Changing a minibinder against aspartate/glutamate leucyltransferase

The target is aspartate/glutamate leucyltransferase from Alphaproteobacteria.

Target sequence: MTDQSRTRFPQFYITAPQPCPYLLGRYEKKVFTHLLGDEPVSLNNALTQAGFRRSQNIAYRPACDDCQACVSVRVVVKDFQPGRTFRRILARNADLRSTPQPARATDEQYTLLRRYLDARHAEGGMADMSRLDYVAMVEDTTIATRLFEYRRPDGTLTAAALTDMLDDGLSMVYSFYEPGEPGRSLGTWMVLEHIERARALSLPYVYLGYWVDGSRKMAYKTRFRPLEALTMEGWRAHPAS

Starting binder: MEYYEIRFRDKDGDIYVFRFYADDDDIKVRVKDGFLYIWINGYPFAFPTDKDLEFVEKEKYRER

Predicted complex (target, then binder):
């Protein structure tokens, strides 16, 4: 840093190209900045509104040369009305109790994460996370974040979500759930729970990170309507909403 | 390491700097309606600003 009185905005870094994890045969680049310094909470709020996603103490977004498929999306809480399918999912999970926890990793959480990751690996997923990686993801942050635990009445940990608490919403950073109960649709349910939570807190948005045009993994995000996408003209209704 | 600085001036003459560590990336900026818009290789993002900023220059530098 050569002149702090002249550097009012963060310093940004653009990565070298690497294979895209979402679209076969494409290359990704990211722009990122560090969430360290005097005002990391305020910066994370501004960057999330600017379409960045957080990982630990880094905020990033796509900056690919020849691909525009990644689109930052958020749910508009006040206008969200669950349809028949969503109401059934909410009813099926009405037994789960949600408890916001400090962003602190536990062995119980990691045990659930292992089951989640192993099931995704069996379905062709390649993502993995060691215990130390998990601890870093949850704990290595200087911003306002919570770990939401979702438990059955008998206390069994069934799902968890790492969520940033923002001035204008909730940003879902990472989530995982018990894979042995596919009829619960726990992945979808956690988004619905966050929308209800944001409404109860009078927060206007739930940020879902990126929707990727042409990615089967990301297609589910357009089901949460109304959805906004970040465009060159600001946040606008997503075409599929 | 090479980087760009993009400089803006407000009404009081204060200078505001964005710094991007980049090589052959296309970086564009516009100030409009209380936002500083930035495009990196066509990807947009926006910073809210309460300042009336005027673009001054975009220059490339090399950090020692």
């Amino acid at each position: 840093m050569t002149d702090q009185s002249r550097t009012r905005f963060p310093q940004f870094y653009i990565t070298a190209p690497q294979p895209c994890p979402y679209l076969l045969g494409r290359y990704e680049k990211k722009v990122f900045t560090h969430l360290l310094g005097d005002e990391p909470v305020s910066l994370n709020n501004a960057l999330t509104q600017a379409g960045f996603r957080r990982s630990q103490n880094i905020a990033y977004r796509p900056a690919c040369d020849d691909c525009q498929a990644c689109v930052s999306v958020r749910v508009v809480v006040k206008d969200f009305q669950p349809g028949r399918t969503f109401r059934r999912i909410l009813a099926r999970n009405a037994d789960l109790r949600s408890t916001p926890q400090p962003a602190r990793a536990t062995d119980e959480q990691y045990t659930l994460l292992r089951r989640y990751l192993d099931a995704r690996h069996a379905e062709g997923g390649m993502a993995d996370m060691s215990r130390l990686d998990y601890v870093a993801m949850v704990e290595d942050t200087t911003i306002a974040t919570r770990l939401f635990e979702y438990r059955r009445p008998d206390g069994t940990l069934t799902a968890a979500a790492l969520t940033d608490m923002l001035d204008d919403g909730l940003s879902m950073v990472y989530s995982f759930y018990e894979p042995g109960e596919p009829g619960r649709s726990l992945g979808t349910w956690m988004v619905l729970e966050h929308i209800e939570r944001a409404r109860a807190l009078s927060l206007p948005y739930v940020y879902l990170g990126y929707w990727v045009d042409g990615s089967r993994k990301m297609a589910y995000k357009t089901r949460f309507r109304p959805l906004e996408a970040l465009t060159m003209e600001g946040w606008r209704a997503h075409p599929a909403s | 390491m090479e980087y760009y600085e993009i400089r803006f001036r407000d009404k009081d003459g204060d200078i505001y700097v964005f710094r991007f560590y980049a090589d052959d990336d296309d970086i564009k900026v516009r100030v409009k309606d209380g936002f500083l818009y930035i495009w990196i290789n066509g990807y947009p993002f926006a910073f809210p600003t309460d300042k009336d900023l005027e673009f001054v220059e975009k220059e490339k530098y090399r950090e020692r």

All structures and binding effects here are computational predictions, and none has been measured.

The first mutant changes the binder's R to K at position 19 and D to A at position 25. Computed binding goes down relative to the starting design, which remains the reference. Originally, R19 touches target Q11 and shares a backbone hydrogen bond with target F12, while loop residue D25 forms a salt bridge with target K29. Losing that charge pair could matter, but the mutant cannot be placed reliably enough to check.

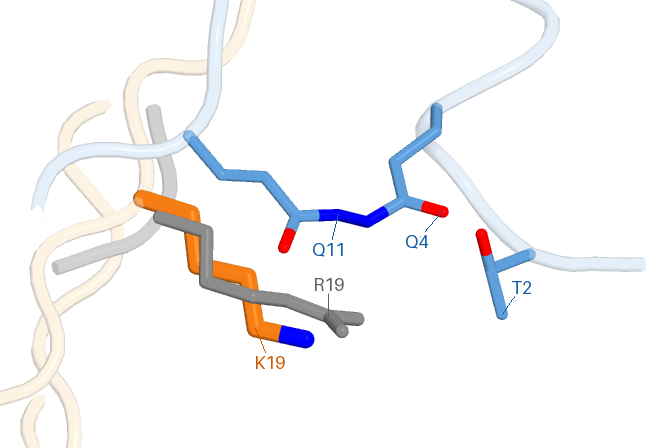
R to K at position 19, with the old side chain gray, the new one orange and target T2, Q4 and Q11 blue. The close-ups each come from a single predicted structure, whose polar contacts are dashed; the text goes by what most predictions agree on, which may be fewer bonds.

With F to K at position 20 and L to I at position 36, computed binding drops sharply, and the reference stays. Binder F20, in strand 2, lies against target F12, while L36 only grazes target F9. The new binding mode is uncertain, though a charged lysine is plausibly a poor neighbor for an aromatic ring.

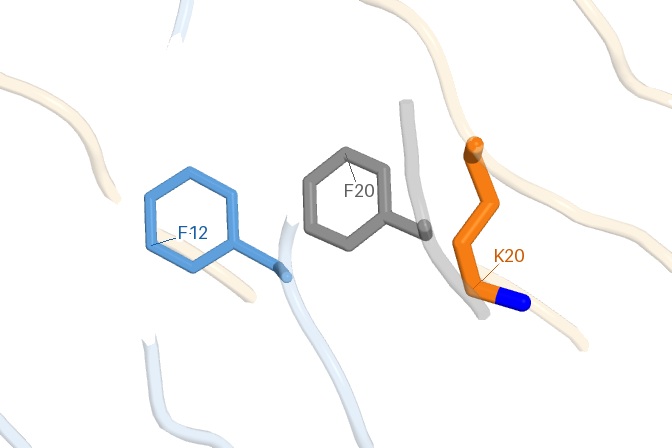
F to K at position 20, with target F12.

The next mutant has F to L at position 18 and Y to N at position 43. Computed binding goes up by a large margin, making this the new reference. Binder L18 keeps the old contacts with target F9 and F12. In strand 5, Y43 spreads over the target's P62 to C70 stretch and hydrogen bonds to the C67 backbone, whereas N43 touches A63 and bonds to the C64 backbone. Elsewhere, binder I27, F45 and F47 gain contacts with target I14, F12 and P10, respectively. Smaller side chains may let the binder settle better, but neither change can be credited alone.

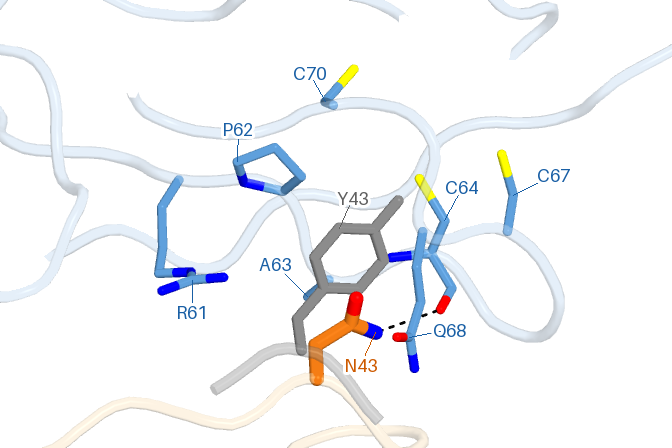
Y to N at position 43, with the target's R61 to C64, C67, Q68 and C70.

Changing R to K at position 19 and N to D at position 41 sends computed binding far down, so both are discarded. Binder K19 keeps the backbone bond to target F12. Loop residue N41 hydrogen bonds to target D65 and the A63 backbone, and D41 loses those bonds while gaining a salt bridge with target K29. Aspartate cannot donate hydrogen bonds as an amide does, and its charge sits near D65, which probably outweighs the new pairing.

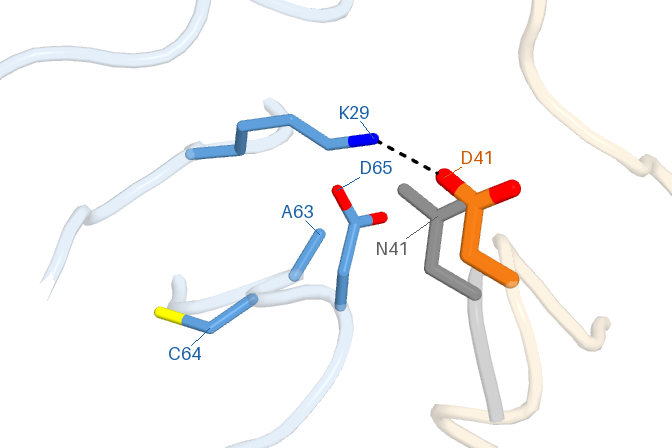
N to D at position 41, with target K29, A63, C64 and D65.

F to I at position 20 with F to W at position 45 leaves computed binding about level, and the reference is retained. Binder I20 still meets target F12 and adds I14. W45 keeps the phenylalanine's contacts with target F12, A50, F52 and R61, and reaches V31. Both sites seem to accept another hydrophobic shape, although gains and losses could be canceling.

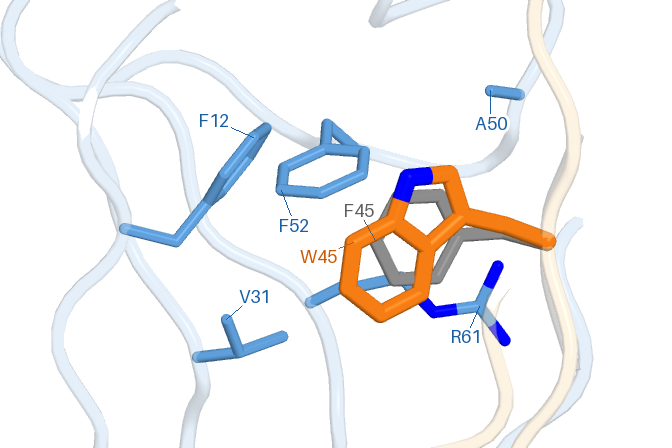
F to W at position 45, with target F12, V31, A50, F52 and R61.

For D to E at position 14 plus D to V at position 25, computed binding falls steeply, and neither is kept. The salt bridge from binder D14 to target R6 disappears, with E14 merely brushing R8. Binder V25 still touches target I14 but cannot pair with K29. The lost charge pairs are a likely cause, even though valine removes a negative charge near target D65.

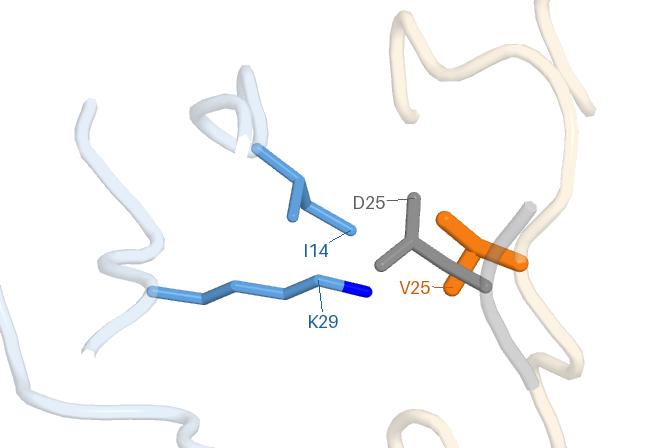
D to V at position 25, with target I14 and K29.

Computed binding goes down with L to M at position 18 and I to V at position 27, leaving the reference in place. Binder M18 reaches target F9 and F12 just as leucine does. In strand 3, the shorter V27 almost loses touch with target I14, so thinner packing there is a reasonable suspect.

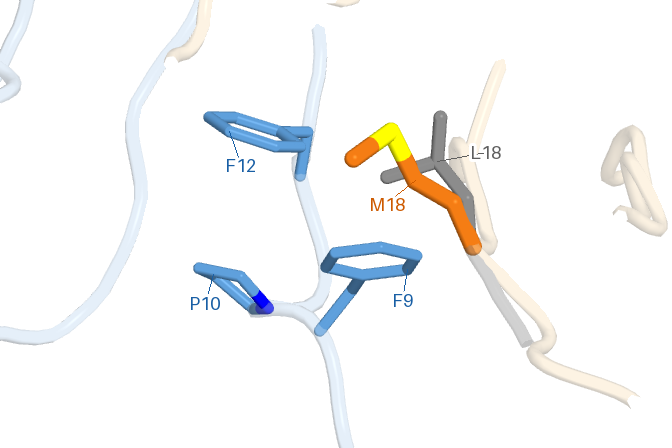
L to M at position 18, with target F9, P10 and F12.

Another mutant pairs D to S at position 14 with F to L at position 45. Computed binding declines, and it is set aside. Binder S14 has no lasting contact in place of the bridge to target R6. L45 retains target F52 and R61 but lets go of F12 and A50, suggesting that leucine underfills this site.

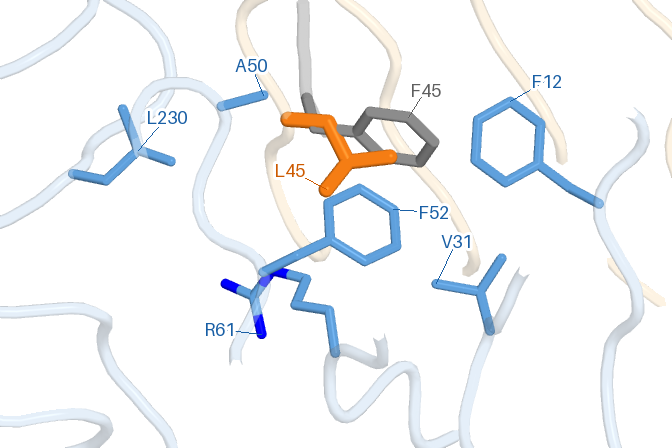
F to L at position 45, with target F12, V31, A50, F52, R61 and L230.

When N to R at position 43 accompanies F to L at position 45, computed binding goes down heavily, and the reference holds. No dependable arrangement emerges for the complex. Since the previous mutant also has L45 and falls less, the long arginine may be a poor substitute for the asparagine that bonds to target C64, though the comparison is indirect.

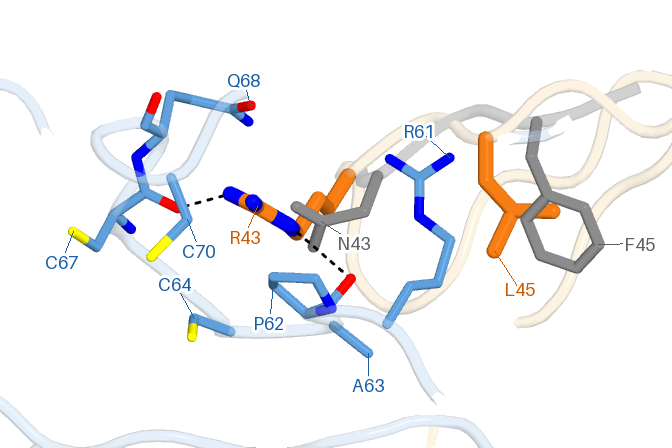
N to R at position 43 and F to L at position 45, with the target's R61 to C64, C67, Q68 and C70.

Y to F at position 21 and L to I at position 36 together bring a large drop in computed binding and are not adopted. Binder F21 preserves the contacts with target Q11 and Y13 and the backbone bonds to F12 and I14. I36 still touches target F9. Binder I27 and T49 lose contacts, but the interface does not really explain a drop this big.

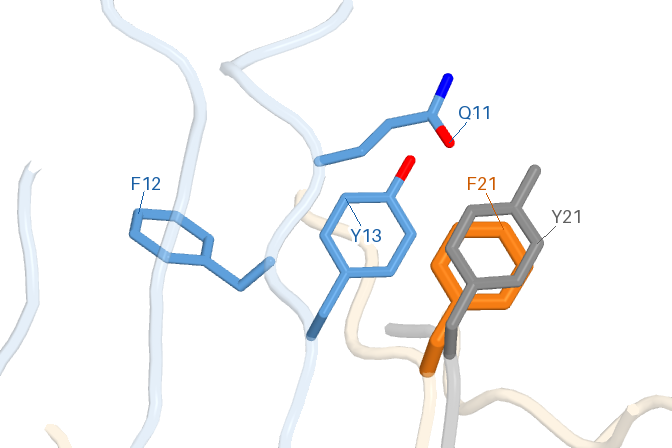
Y to F at position 21, with target Q11, F12 and Y13.

With Y to W at position 16 and F to M at position 45, computed binding goes down, so the reference is unchanged. Binder W16 adds target R8 to the existing F9 contact. M45, like leucine, holds target F52 and R61 but misses F12 and A50, again suggesting that this position benefits from a ring.

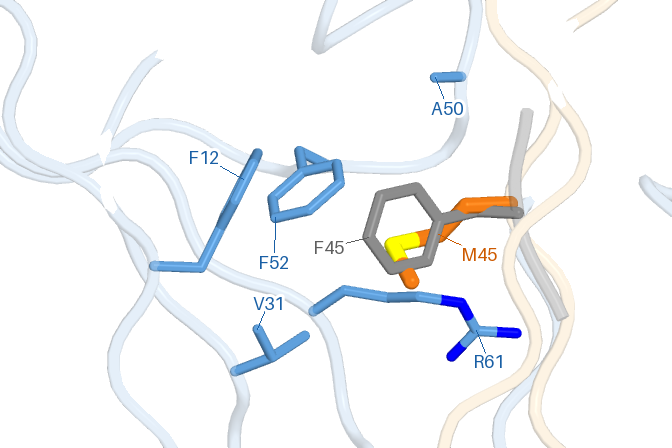
F to M at position 45, with target F12, V31, A50, F52 and R61.

The mutant with F to Y at position 20 and A to V at position 46 shows much lower computed binding and is dropped. In the reference, binder F20 rests on target F12 and A46 just skims target A50. An added hydroxyl or a bulkier branch might not fit, but the modeled complex is too uncertain to say.

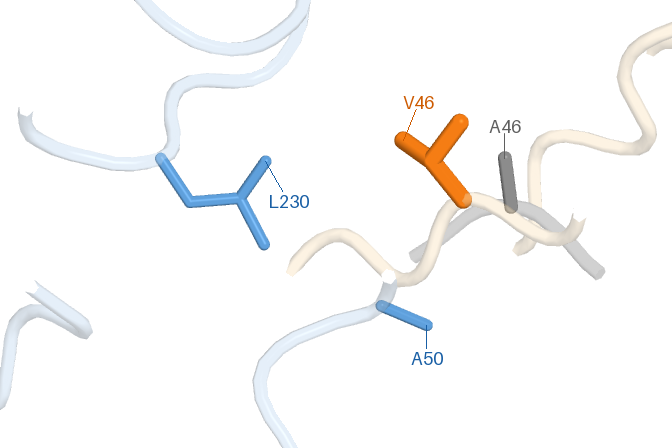
A to V at position 46, with target A50 and L230.

After D to E at position 10 and P to N at position 48, computed binding is down substantially, and neither carries forward. Binder position 10 has no stable target contact with either residue. P48 rests against target A46, a contact that N48 loses as the whole binder shifts. Proline's rigidity may help hold strand 5 in place.

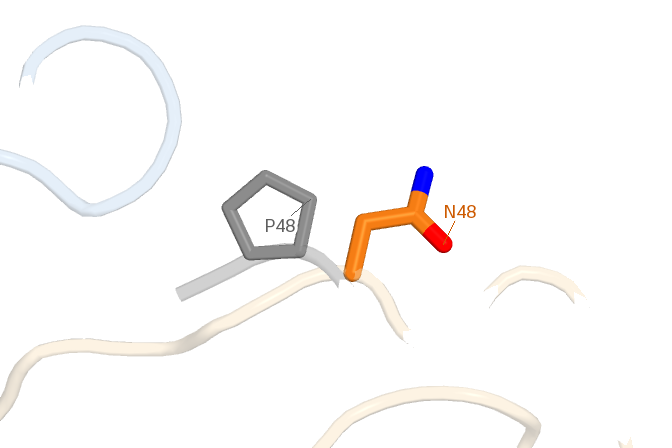
P to N at position 48, with the old binder laid onto the new pose and no target residue close enough to draw.

D to S at position 10 with R to Y at position 19 lowers computed binding, so the reference stands. Binder position 10 remains out of steady contact, while Y19 keeps the backbone bond to target F12 and adds contact with Q11. These contacts leave the decline unexplained.

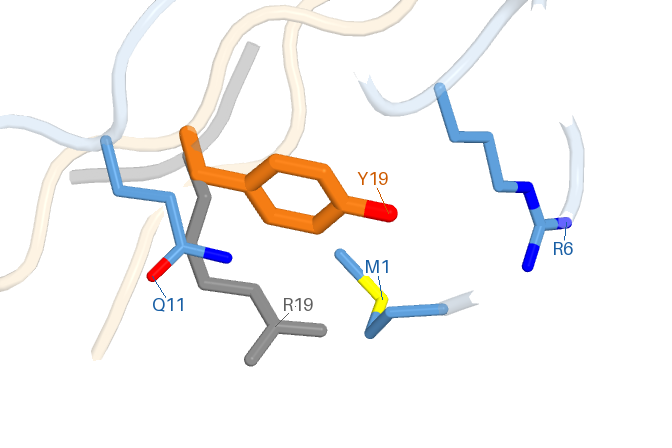
R to Y at position 19, with target M1, R6 and Q11.

Computed binding decreases for N to V at position 43 combined with P to F at position 44, and both are left behind. Binder F44 keeps proline's backbone bond to target R61 and its contact with M232. V43 touches target A63 but has no polar group for the C64 backbone, which may account for the loss.

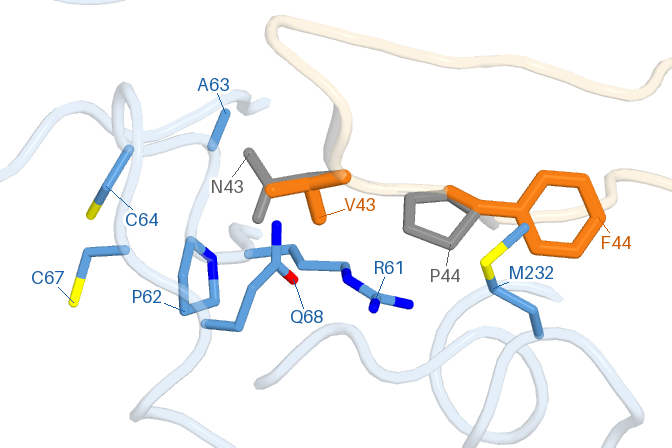
N to V at position 43 and P to F at position 44, with the target's R61 to C64, C67, Q68 and M232.

Combining F to W at position 45 with F to L at position 47 makes computed binding go up, and this becomes the reference. Binder W45 touches target F12, F52 and R61, though no longer A50. At position 47, phenylalanine's contacts with target F9, P10, L43 and L47 give way to leucine's contact with F12. W45 brought no net gain alongside I20, so the leucine may help, perhaps by making room for the larger ring, but it is never tested alone.

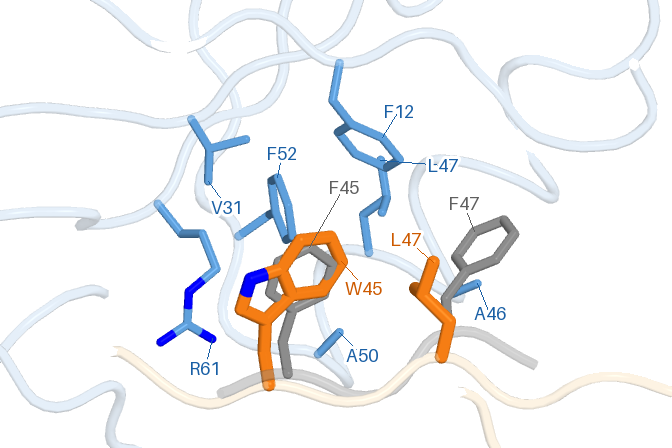
F to W at position 45 and F to L at position 47, with target F12, V31, A46, L47, A50, F52 and R61.

With R to K at position 19 and A to G at position 22, computed binding goes down, and the reference is kept. Binder K19 reproduces arginine's contacts, while G22 nearly loses target I14. The missing methyl group and a looser loop could be responsible, though K19 cannot be ruled out.

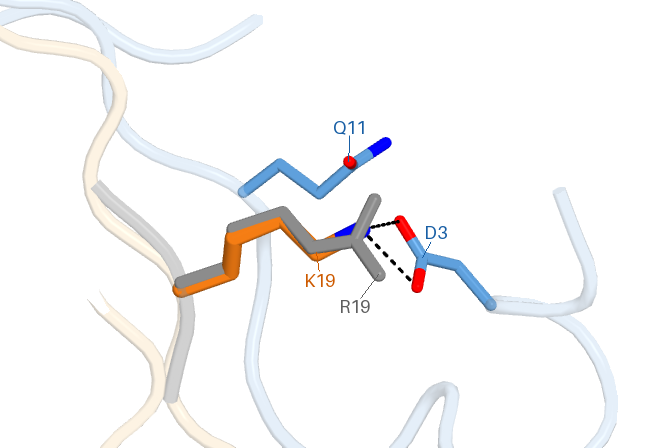
R to K at position 19, with target D3 and Q11.

The best design overall carries L18, N43, W45 and L47. Its computed binding is far above the start, and its interface is predicted with confidence.

Final binder: MEYYEIRFRDKDGDIYVLRFYADDDDIKVRVKDGFLYIWINGNPWALPTDKDLEFVEKEKYRER

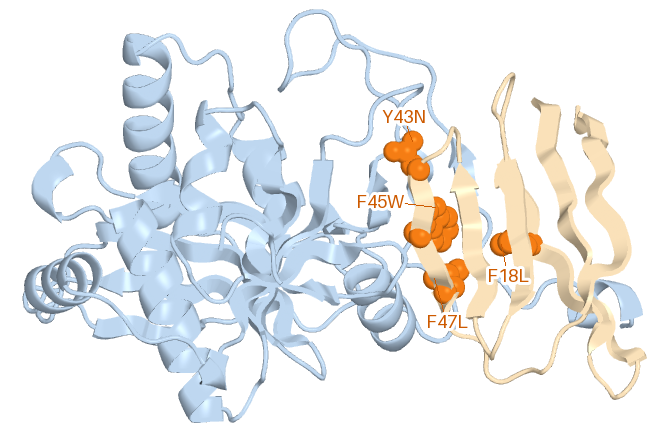
The whole final complex, with the target pale blue, the binder pale orange and side chains that differ from the start as orange spheres.

The predictions favor a binder whose strand 2 pairs with the target backbone at F12 and I14, through R19 and Y21, with hydrophobic side chains around it. Binder L18, F20, W45 and L47 surround target F12, while A22, I27 and I40 cover target I14. Position 45 appears to need an aromatic ring, and leucine suits positions 18 and 47 in the combinations tried. On the polar side, the predictions favor asparagines at binder positions 41 and 43 for the target's A63 to D65 loop, and D25 for target K29.

They disfavor mutants with an acid at binder position 41, lysine or tyrosine at 20, arginine or valine at 43, smaller residues at 22 or 27, or replacements for D14, R19, Y21, L36 or P48. Because the changes all come in pairs, each of these preferences is an inference.